Mutating a minibinder against a Cytophagales peptidase A2 domain protein

The target was a peptidase A2 domain-containing protein from Cytophagales, and the binder was a 75-residue minibinder. The site was a patch of strands and loops with a helical edge, mixing aromatic, aliphatic and charged side chains. All structures and changes in binding described here came from computation, not experiment.

Target sequence: MAQKESVIVPMHSIHPKPIVKATLNGKTAYFLLDTGSDINIVNSLGAGEYDFALHKVNYSNRGSIATVNGIERDFSHAYNIHMMIGGKPIHCGFVSMDISSIIKSIRKKTGISIAGIIGSDTMKSYHFIIDYENEVIAMKLEK

Starting binder: MLIAELEITDEELFELLDEFDEDNDVDEFRIEFGIDPEENKAYGIYNFFFKDDDEYYTFIFYPEIGRAEIYRERR

Modelled complex:
Amino acid sequence: MAQKESVIVPMHSIHPKPIVKATLNGKTAYFLLDTGSDINIVNSLGAGEYDFALHKVNYSNRGSIATVNGIERDFSHAYNIHMMIGGKPIHCGFVSMDISSIIKSIRKKTGISIAGIIGSDTMKSYHFIIDYENEVIAMKLEK
Amino acid sequence: MLIAELEITDEELFELLDEFDEDNDVDEFRIEFGIDPEENKAYGIYNFFFKDDDEYYTFIFYPEIGRAEIYRERR
């Protein structure tokens, strides 16, 4: 029962940070992989498009918070998100904030509008291998 | 030390975290995400720390099964 398989997907990025194709709640969504972020982020302005829910974090200005935006005061818990990569479910949590400036920058360079960022917590859980030589991402998932 | 086990929805948990923060003099808050390897279920860990106090509170939430556990620990 604890069988695992390697799932290999292409990089969709022209730049150093890889972009992978996923679905959020059944809709195509692209994600930037960023080892500089501990936590997953979805764009708060995408909640309507991808049909997920937000709950504002009212205590975010009481000291240090998630490393990706330890200074940010406008973020939310994001929930009711079902993500798939390579046809397999990815069980993970998200926070949400407005990342429009990042999305615009990446879209200008790559032509891809990302929906969010996958961080280190998820990449560790699924044993991601970022293979720049072959331009693929490998993940270890339960069958 | 485990101090509570709850059946709870996402929204109810986040409201509980809000109430906990309002009712206590919280100094620092941290979020971590992970996967329970035995059940292959996502979880979130919500830690609350207090100024000049070794004790902290950890809320562990499993959204896929609507379960939370609350711990009081010492660092």

At the outset, the binder's first helix lay against target His55, His77 and Tyr79, and its second strand ran from target Tyr59 past Ile39 to Tyr126. Each candidate was built from, and compared with, the best design so far, called the reference. Mutated residues are always the binder's, and the partners named for them are the target's.

1. The first candidate had valine in place of Leu17 and arginine in place of Glu28, residues that had only grazed target His77 and Arg62, respectively. Predicted binding went down, and no reliable pose emerged. Arg28 may have been repelled by Arg62, though the smaller valine could also have contributed.

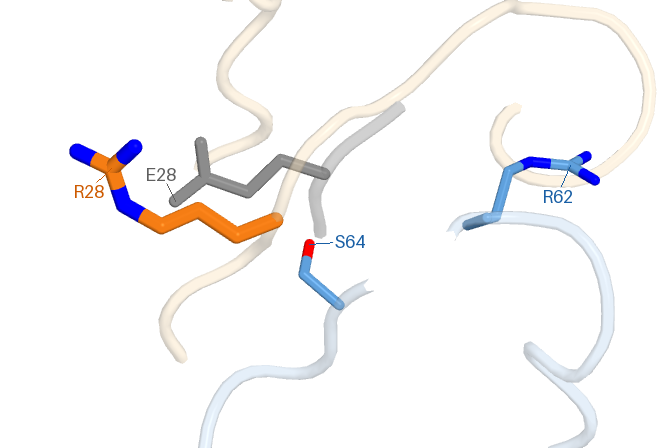
Arginine in place of Glu28 near target Arg62 and Ser64, with the old side chain gray, the new one orange and target residues blue. In every panel, a dashed line is a polar contact in that particular model; only those that persist from model to model count as bonds in the text.

2. Glutamate went in place of Asp18, which had hydrogen-bonded to target His55, and leucine in place of Phe33, which had rested on Ile39, Gly93, Phe94 and Val95 while its backbone bonded to Asp121. The pair seemed to diminish predicted affinity greatly, leaving the pose uncertain. Leucine may have underfilled that hydrophobic patch, or the longer acid may have missed His55.

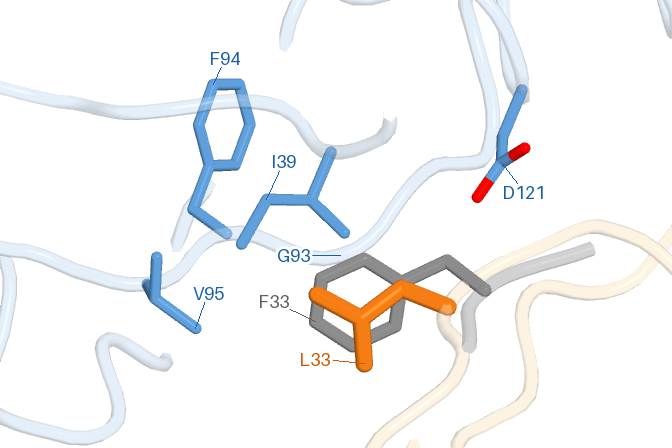
Leucine in place of Phe33, with target Ile39, Gly93, Phe94, Val95 and Asp121.

3. Next came lysine in place of Arg30, which had brushed target Ser64, and glycine in place of Ala42, which had sat against His91 and Cys92. Computed affinity increased, and this candidate became the reference. Lys30 held no lasting contact and Gly42 hardly reached His91, but binder Phe29 gained packing on target Gly63 and a backbone hydrogen bond with Arg62. Trimming the side chains perhaps let the strand settle against that loop.

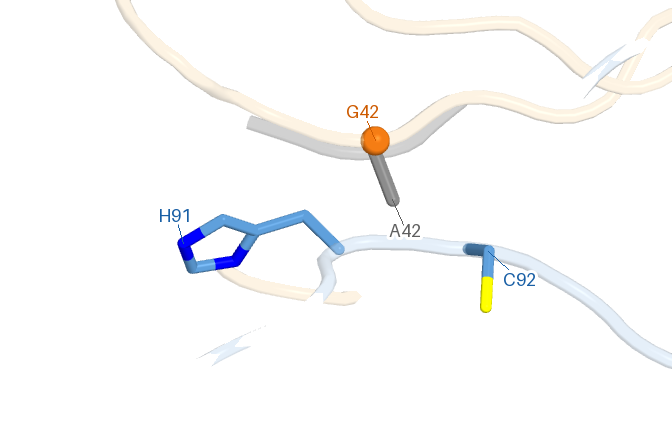
Glycine in place of Ala42, beside target His91 and Cys92.

4. This candidate carried arginine in place of Glu32, at the fringe of target Asp121, and leucine in place of Ile35, which had lain on His91, Ser125 and Tyr126. Given these mutations, the expected binding was much diminished. No dependable pose was found, so there were no contacts to explain the loss.

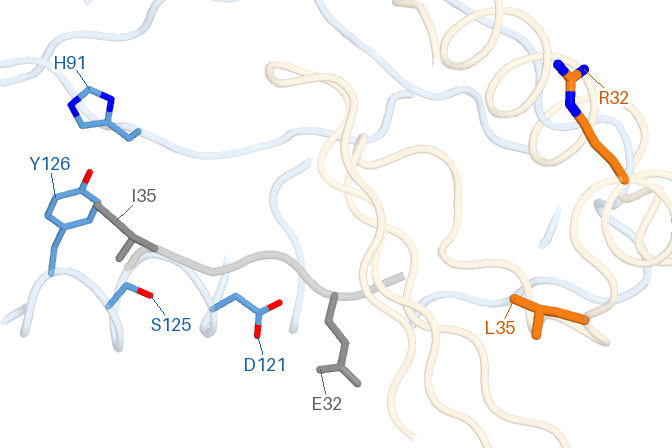
Leucine in place of Ile35 and arginine in place of Glu32, overlaid on the reference pose with target His91, Asp121, Ser125 and Tyr126.

5. Arginine in place of Glu32, next to target Asp121, was now paired with serine in place of Lys41, which had lightly touched His91. The prediction made this a likely major setback. The binder could not be placed with confidence, and two such marginal contacts offered no clear cause.

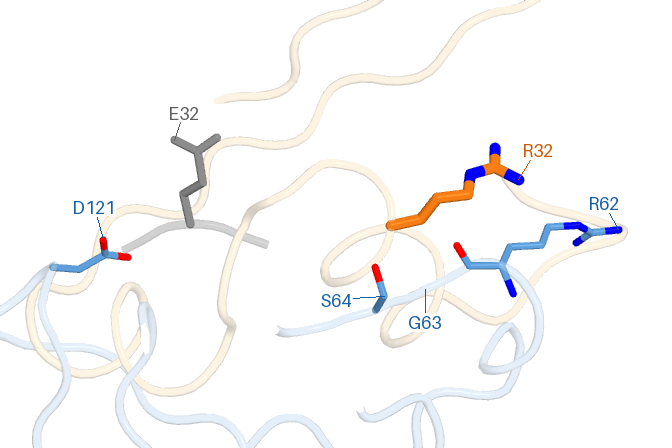
Arginine in place of Glu32, overlaid on the reference pose with target Arg62, Gly63, Ser64 and Asp121.

6. Serine went in place of Glu28 and aspartate in place of Glu32, which had skimmed target Arg62 and Asp121, respectively. Once the binder took these on, its modelled engagement was impaired. Ser28 had no stable partner, and Asp32 put a negative charge close to Asp121. Binder Phe29 lost its hold on target Arg62 and Gly63, and binder Ile31 left target Ile39. Repulsion, or the loss of an acid near Arg62, may have loosened the strand.

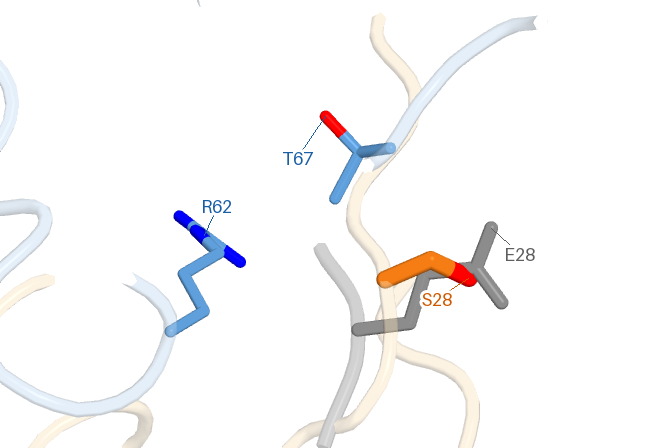
Serine in place of Glu28, near target Arg62 and Thr67.

7. Glutamate in place of Leu17, which had just reached target Tyr59 and His77, came with leucine in place of Ile35, the partner of His91, Ser125 and Tyr126. Predicted binding fell steeply, and the pose was unresolved. A charge on the helix's hydrophobic face could have been costly, though the two mutations could not be separated.

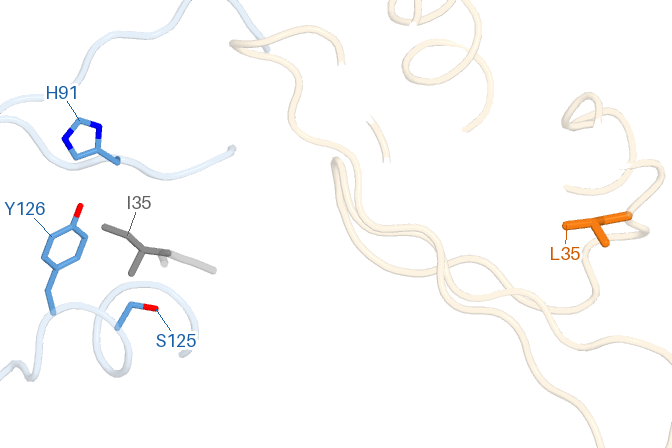
Leucine in place of Ile35, overlaid on the reference pose with target His91, Ser125 and Tyr126.

8. Tryptophan went in place of Leu17, at the edge of target Tyr59 and His77, and threonine in place of Phe29, which had leaned on Tyr59 and Gly63 and shared backbone hydrogen bonds with Arg62 and Ser64. Together they appeared to weaken computed affinity severely, with no trustworthy pose. Threonine presumably could not replace the ring's packing, and tryptophan may have crowded its neighbours.

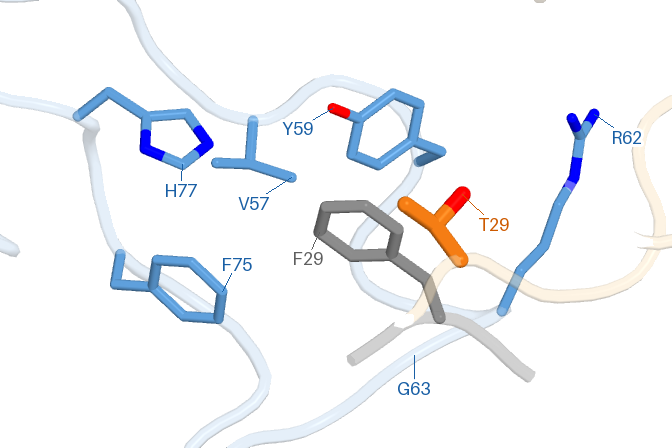
Threonine in place of Phe29, among target Val57, Tyr59, Arg62, Gly63, Phe75 and His77.

9. Here the mutations were tyrosine in place of Glu11, which had hydrogen-bonded to target Tyr79, and leucine in place of Glu38, which had touched Met1. Predicted affinity decreased sharply relative to the reference. The binder shifted, Tyr11 lay on target His55, and Leu38 found no regular partner. Binder Val26 and Phe29 both lost backbone hydrogen bonds to target Arg62, suggesting that the new ring contact came at the expense of the pose.

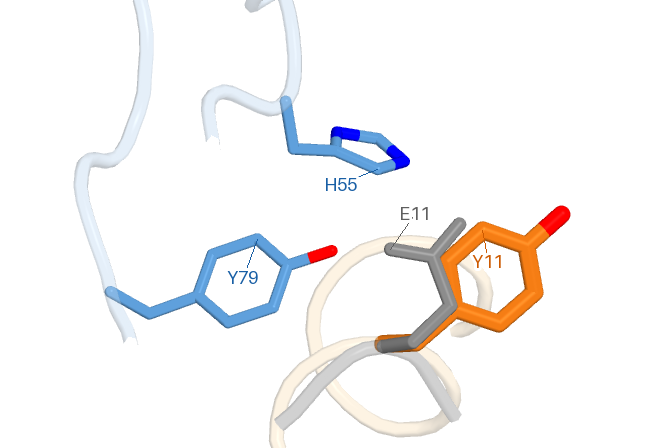
Tyrosine in place of Glu11, with target His55 and Tyr79.

10. Leucine in place of Ile35, which had contacted target His91, Ser125 and Tyr126, was combined with leucine in place of Glu39, a loop residue with no persistent target contact. Given this pair, improved binding was expected, and both were carried forward. Leu35 kept Ser125 and Tyr126 but left His91, while Leu39 stayed clear of the target. The contacts did not explain the gain, but they showed that Leu35 could be accommodated, so its earlier losses probably depended on the accompanying mutations.

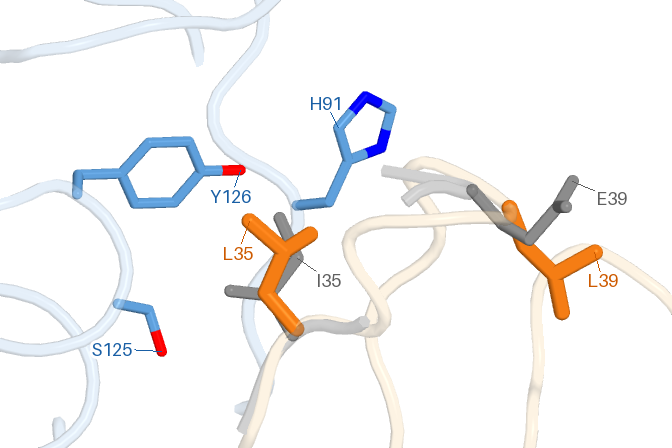
Leucine in place of both Ile35 and Glu39, with target His91, Ser125 and Tyr126.

11. Tyrosine went in place of Phe29, which had packed against target Tyr59 and Gly63 and bonded through its backbone to Arg62 and Ser64, and histidine in place of Gly42, which had grazed His91. By prediction, this was a large setback. In a shifted pose, Tyr29 rested only on Ser64, while His42 met Tyr79, Asn80 and Ile81 and hydrogen-bonded to the backbone of the last two. Added bulk at either position may have displaced the binder, and the new bonds apparently did not compensate.

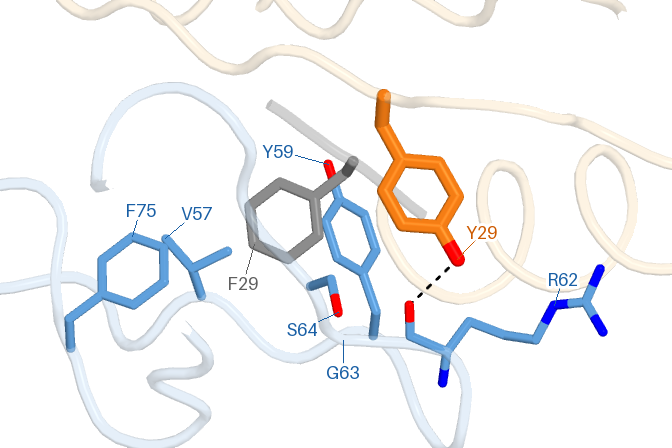
Tyrosine in place of Phe29, among target Val57, Tyr59, Arg62, Gly63, Ser64 and Phe75.

12. This candidate had serine in place of Phe14, which had covered target His55, His77 and Tyr79, and asparagine in place of Phe29, which had lain along the Tyr59 to Ser64 loop. With these, the binder's modelled engagement was badly impaired, and no clear pose remained. Two small polar side chains probably could not replace the surface buried by two rings.

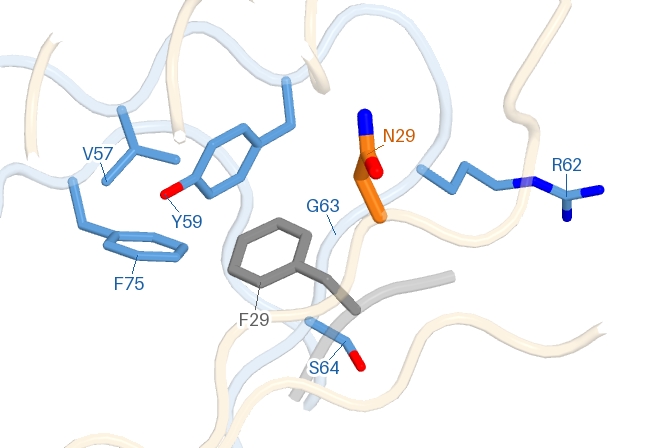
Asparagine in place of Phe29, overlaid on the reference pose with target Val57, Tyr59, Arg62, Gly63, Ser64 and Phe75.

13. Serine went in place of Asp10, which had rested on target Tyr79, and lysine in place of Glu19, which had no consistent target contact. Predicted binding went up, making this the reference. Ser10 still lay on Tyr79, binder Glu11 now packed there too, and Lys19 remained free. A small neutral residue may have suited the ring better, or the acidic helix may have benefited from carrying less negative charge.

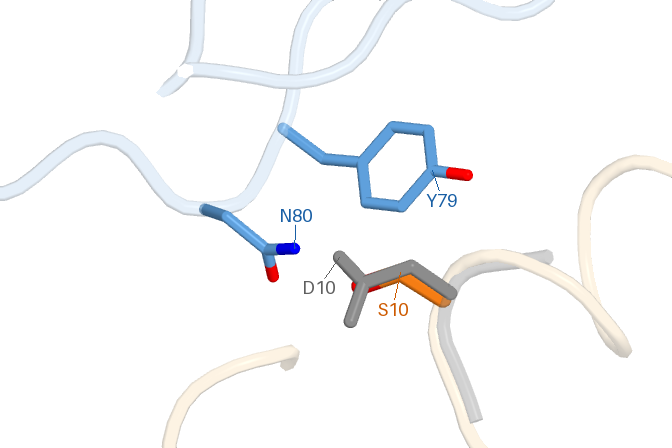
Serine in place of Asp10, beside target Tyr79 and Asn80.

14. Glutamine in place of Lys30, which had no fixed partner, accompanied arginine in place of Phe33, the residue over target Ile39, Gly93, Phe94 and Val95. These seemed to reduce predicted affinity drastically. Gln30 just reached Ser64. Arg33 kept the backbone bond to Asp121, lay on Gly93 and Asp121, and hydrogen-bonded to the backbone of Phe94, but no longer packed on Ile39, Phe94 or Val95. Polar contacts were apparently a poor trade for hydrophobic burial.

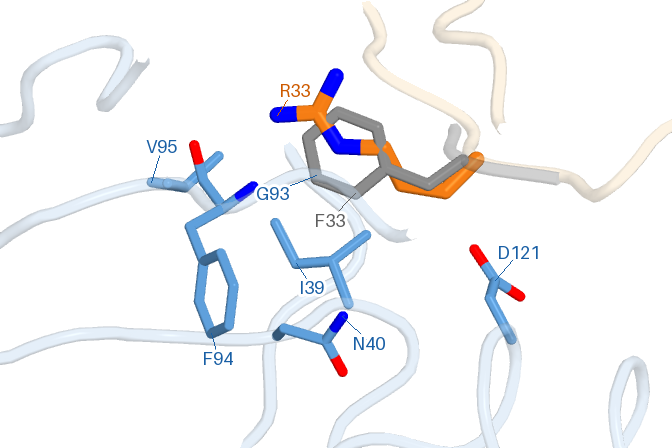
Arginine in place of Phe33, with target Ile39, Asn40, Gly93, Phe94, Val95 and Asp121.

15. Histidine went in place of Phe14, which had sat on target His55, His77 and Tyr79, and threonine in place of Leu17, which had brushed Tyr59 and His77. Computed affinity decreased greatly, and the binder's placement became uncertain. Both mutations made this helix face smaller and more polar, which probably suited the target's rings poorly.

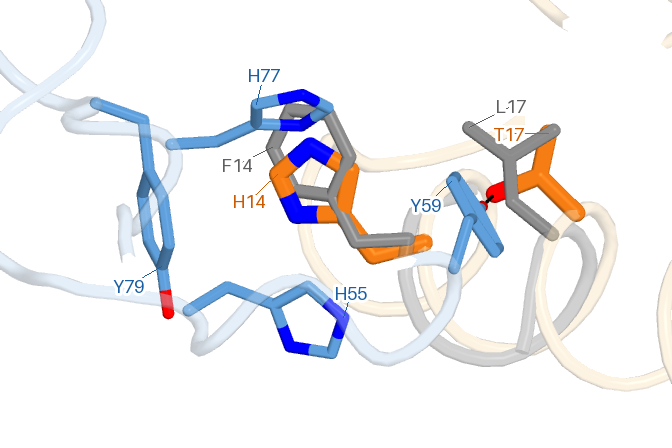
Histidine in place of Phe14 and threonine in place of Leu17, with target His55, Tyr59, His77 and Tyr79.

16. Glutamate in place of Phe14, on the same three target rings, came with tryptophan in place of Phe29, which by then lay on Tyr59 and Phe75. Given both, far weaker binding was expected, and no convincing pose appeared. Burying a carboxylate was probably costly, and the indole may have been too large.

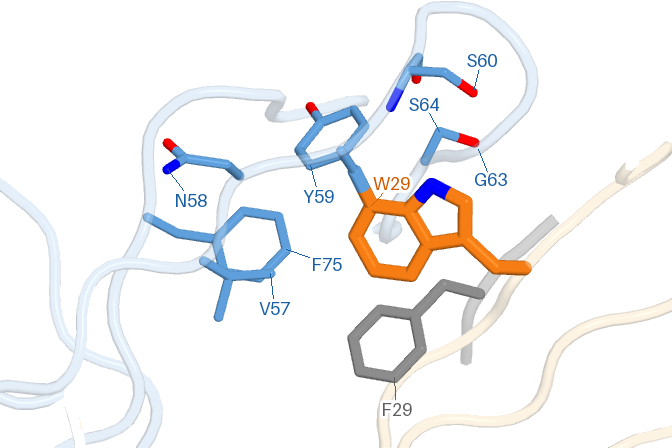
Tryptophan in place of Phe29, with target residues including Val57, Tyr59, Gly63 and Phe75.

17. Histidine went in place of Phe29, which had touched target Tyr59 and Phe75, and alanine in place of Ile31, which had also touched Phe75. The likely result was another large setback in predicted binding, again without a settled pose. Both mutations plausibly stripped hydrophobic cover from Phe75.

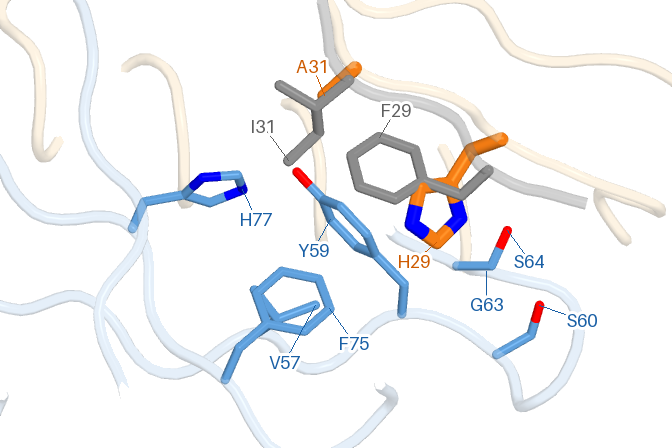
Histidine in place of Phe29 and alanine in place of Ile31, with target residues including Val57, Tyr59, Phe75 and His77.

18. Leucine went in place of Asp21, which had packed on target Tyr59 and formed a salt bridge with Arg62, and arginine in place of Glu32, which had skirted Asp121. When the binder took these on, its modelled engagement was enhanced, and both were kept. Leu21 only grazed Val57, Asn58 and Arg62, while Arg32 lay against Asp38 and Asp121. Binder Asp18 gained packing on target Asn58 and a hydrogen bond to its backbone, and binder Phe29 gained a backbone bond with target Thr67. Giving up the salt bridge may have let the target loop rearrange. Arginine plausibly suited the two acids, but its two earlier losses suggested that any benefit depended on context.

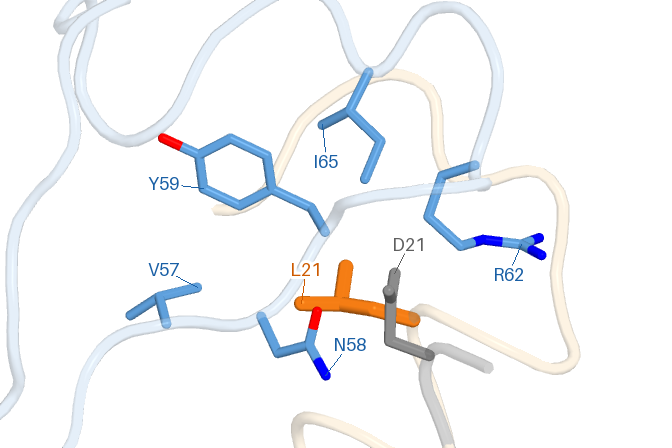
Leucine in place of Asp21, with target Val57, Asn58, Tyr59, Arg62 and Ile65.

That candidate was the best overall, with a confidently modelled interface and far better predicted binding than the start. It carried Ser10, Lys19, Leu21, Lys30, Arg32, Leu35, Leu39 and Gly42.

Final binder: MLIAELEITSEELFELLDKFLEDNDVDEFKIRFGLDPELNKGYGIYNFFFKDDDEYYTFIFYPEIGRAEIYRERR

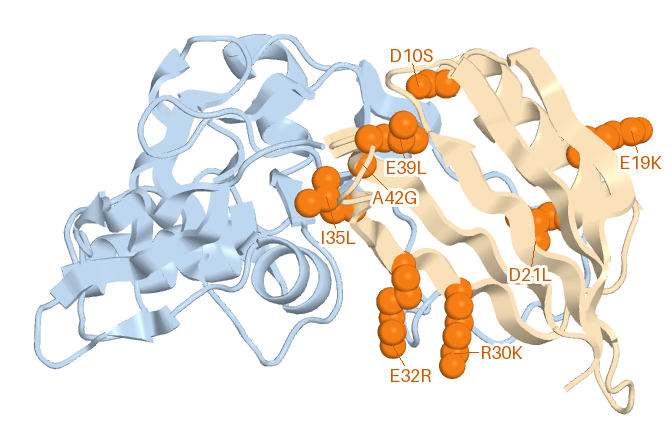
The final complex, with the target pale blue, the binder pale orange and side chains that differ from the start as orange spheres.

The predictions favored three phenylalanines on the binder: Phe14 on target His55, His77 and Tyr79; Phe29, finally on Val57, Val68 and His77; and Phe33 on Ile39, Gly93, Phe94 and Val95. Every candidate that replaced one, even with another aromatic, was predicted to bind far more weakly, although each carried a second mutation. Aliphatic side chains completed the surface, with binder Ile31 on target Val68 and Val95 and binder Leu35 on target Ser125 and Tyr126.

Around this core, the models favored backbone hydrogen bonds from the binder's second strand to target Thr67, Asn69 and Asp121. Polar support came from binder Asp18 bonding to target His55 and Asn58, and binder Asn40 and Glu64 bonding to target His91. Small residues suited binder positions 10 and 42, and arginine suited position 32 in the final setting. The predictions argued against small or polar replacements for the core residues, an aspartate crowding target Asp121, and departures from binder Leu17 or Glu28. They also disfavored new contacts gained by shifting the binder off its pose.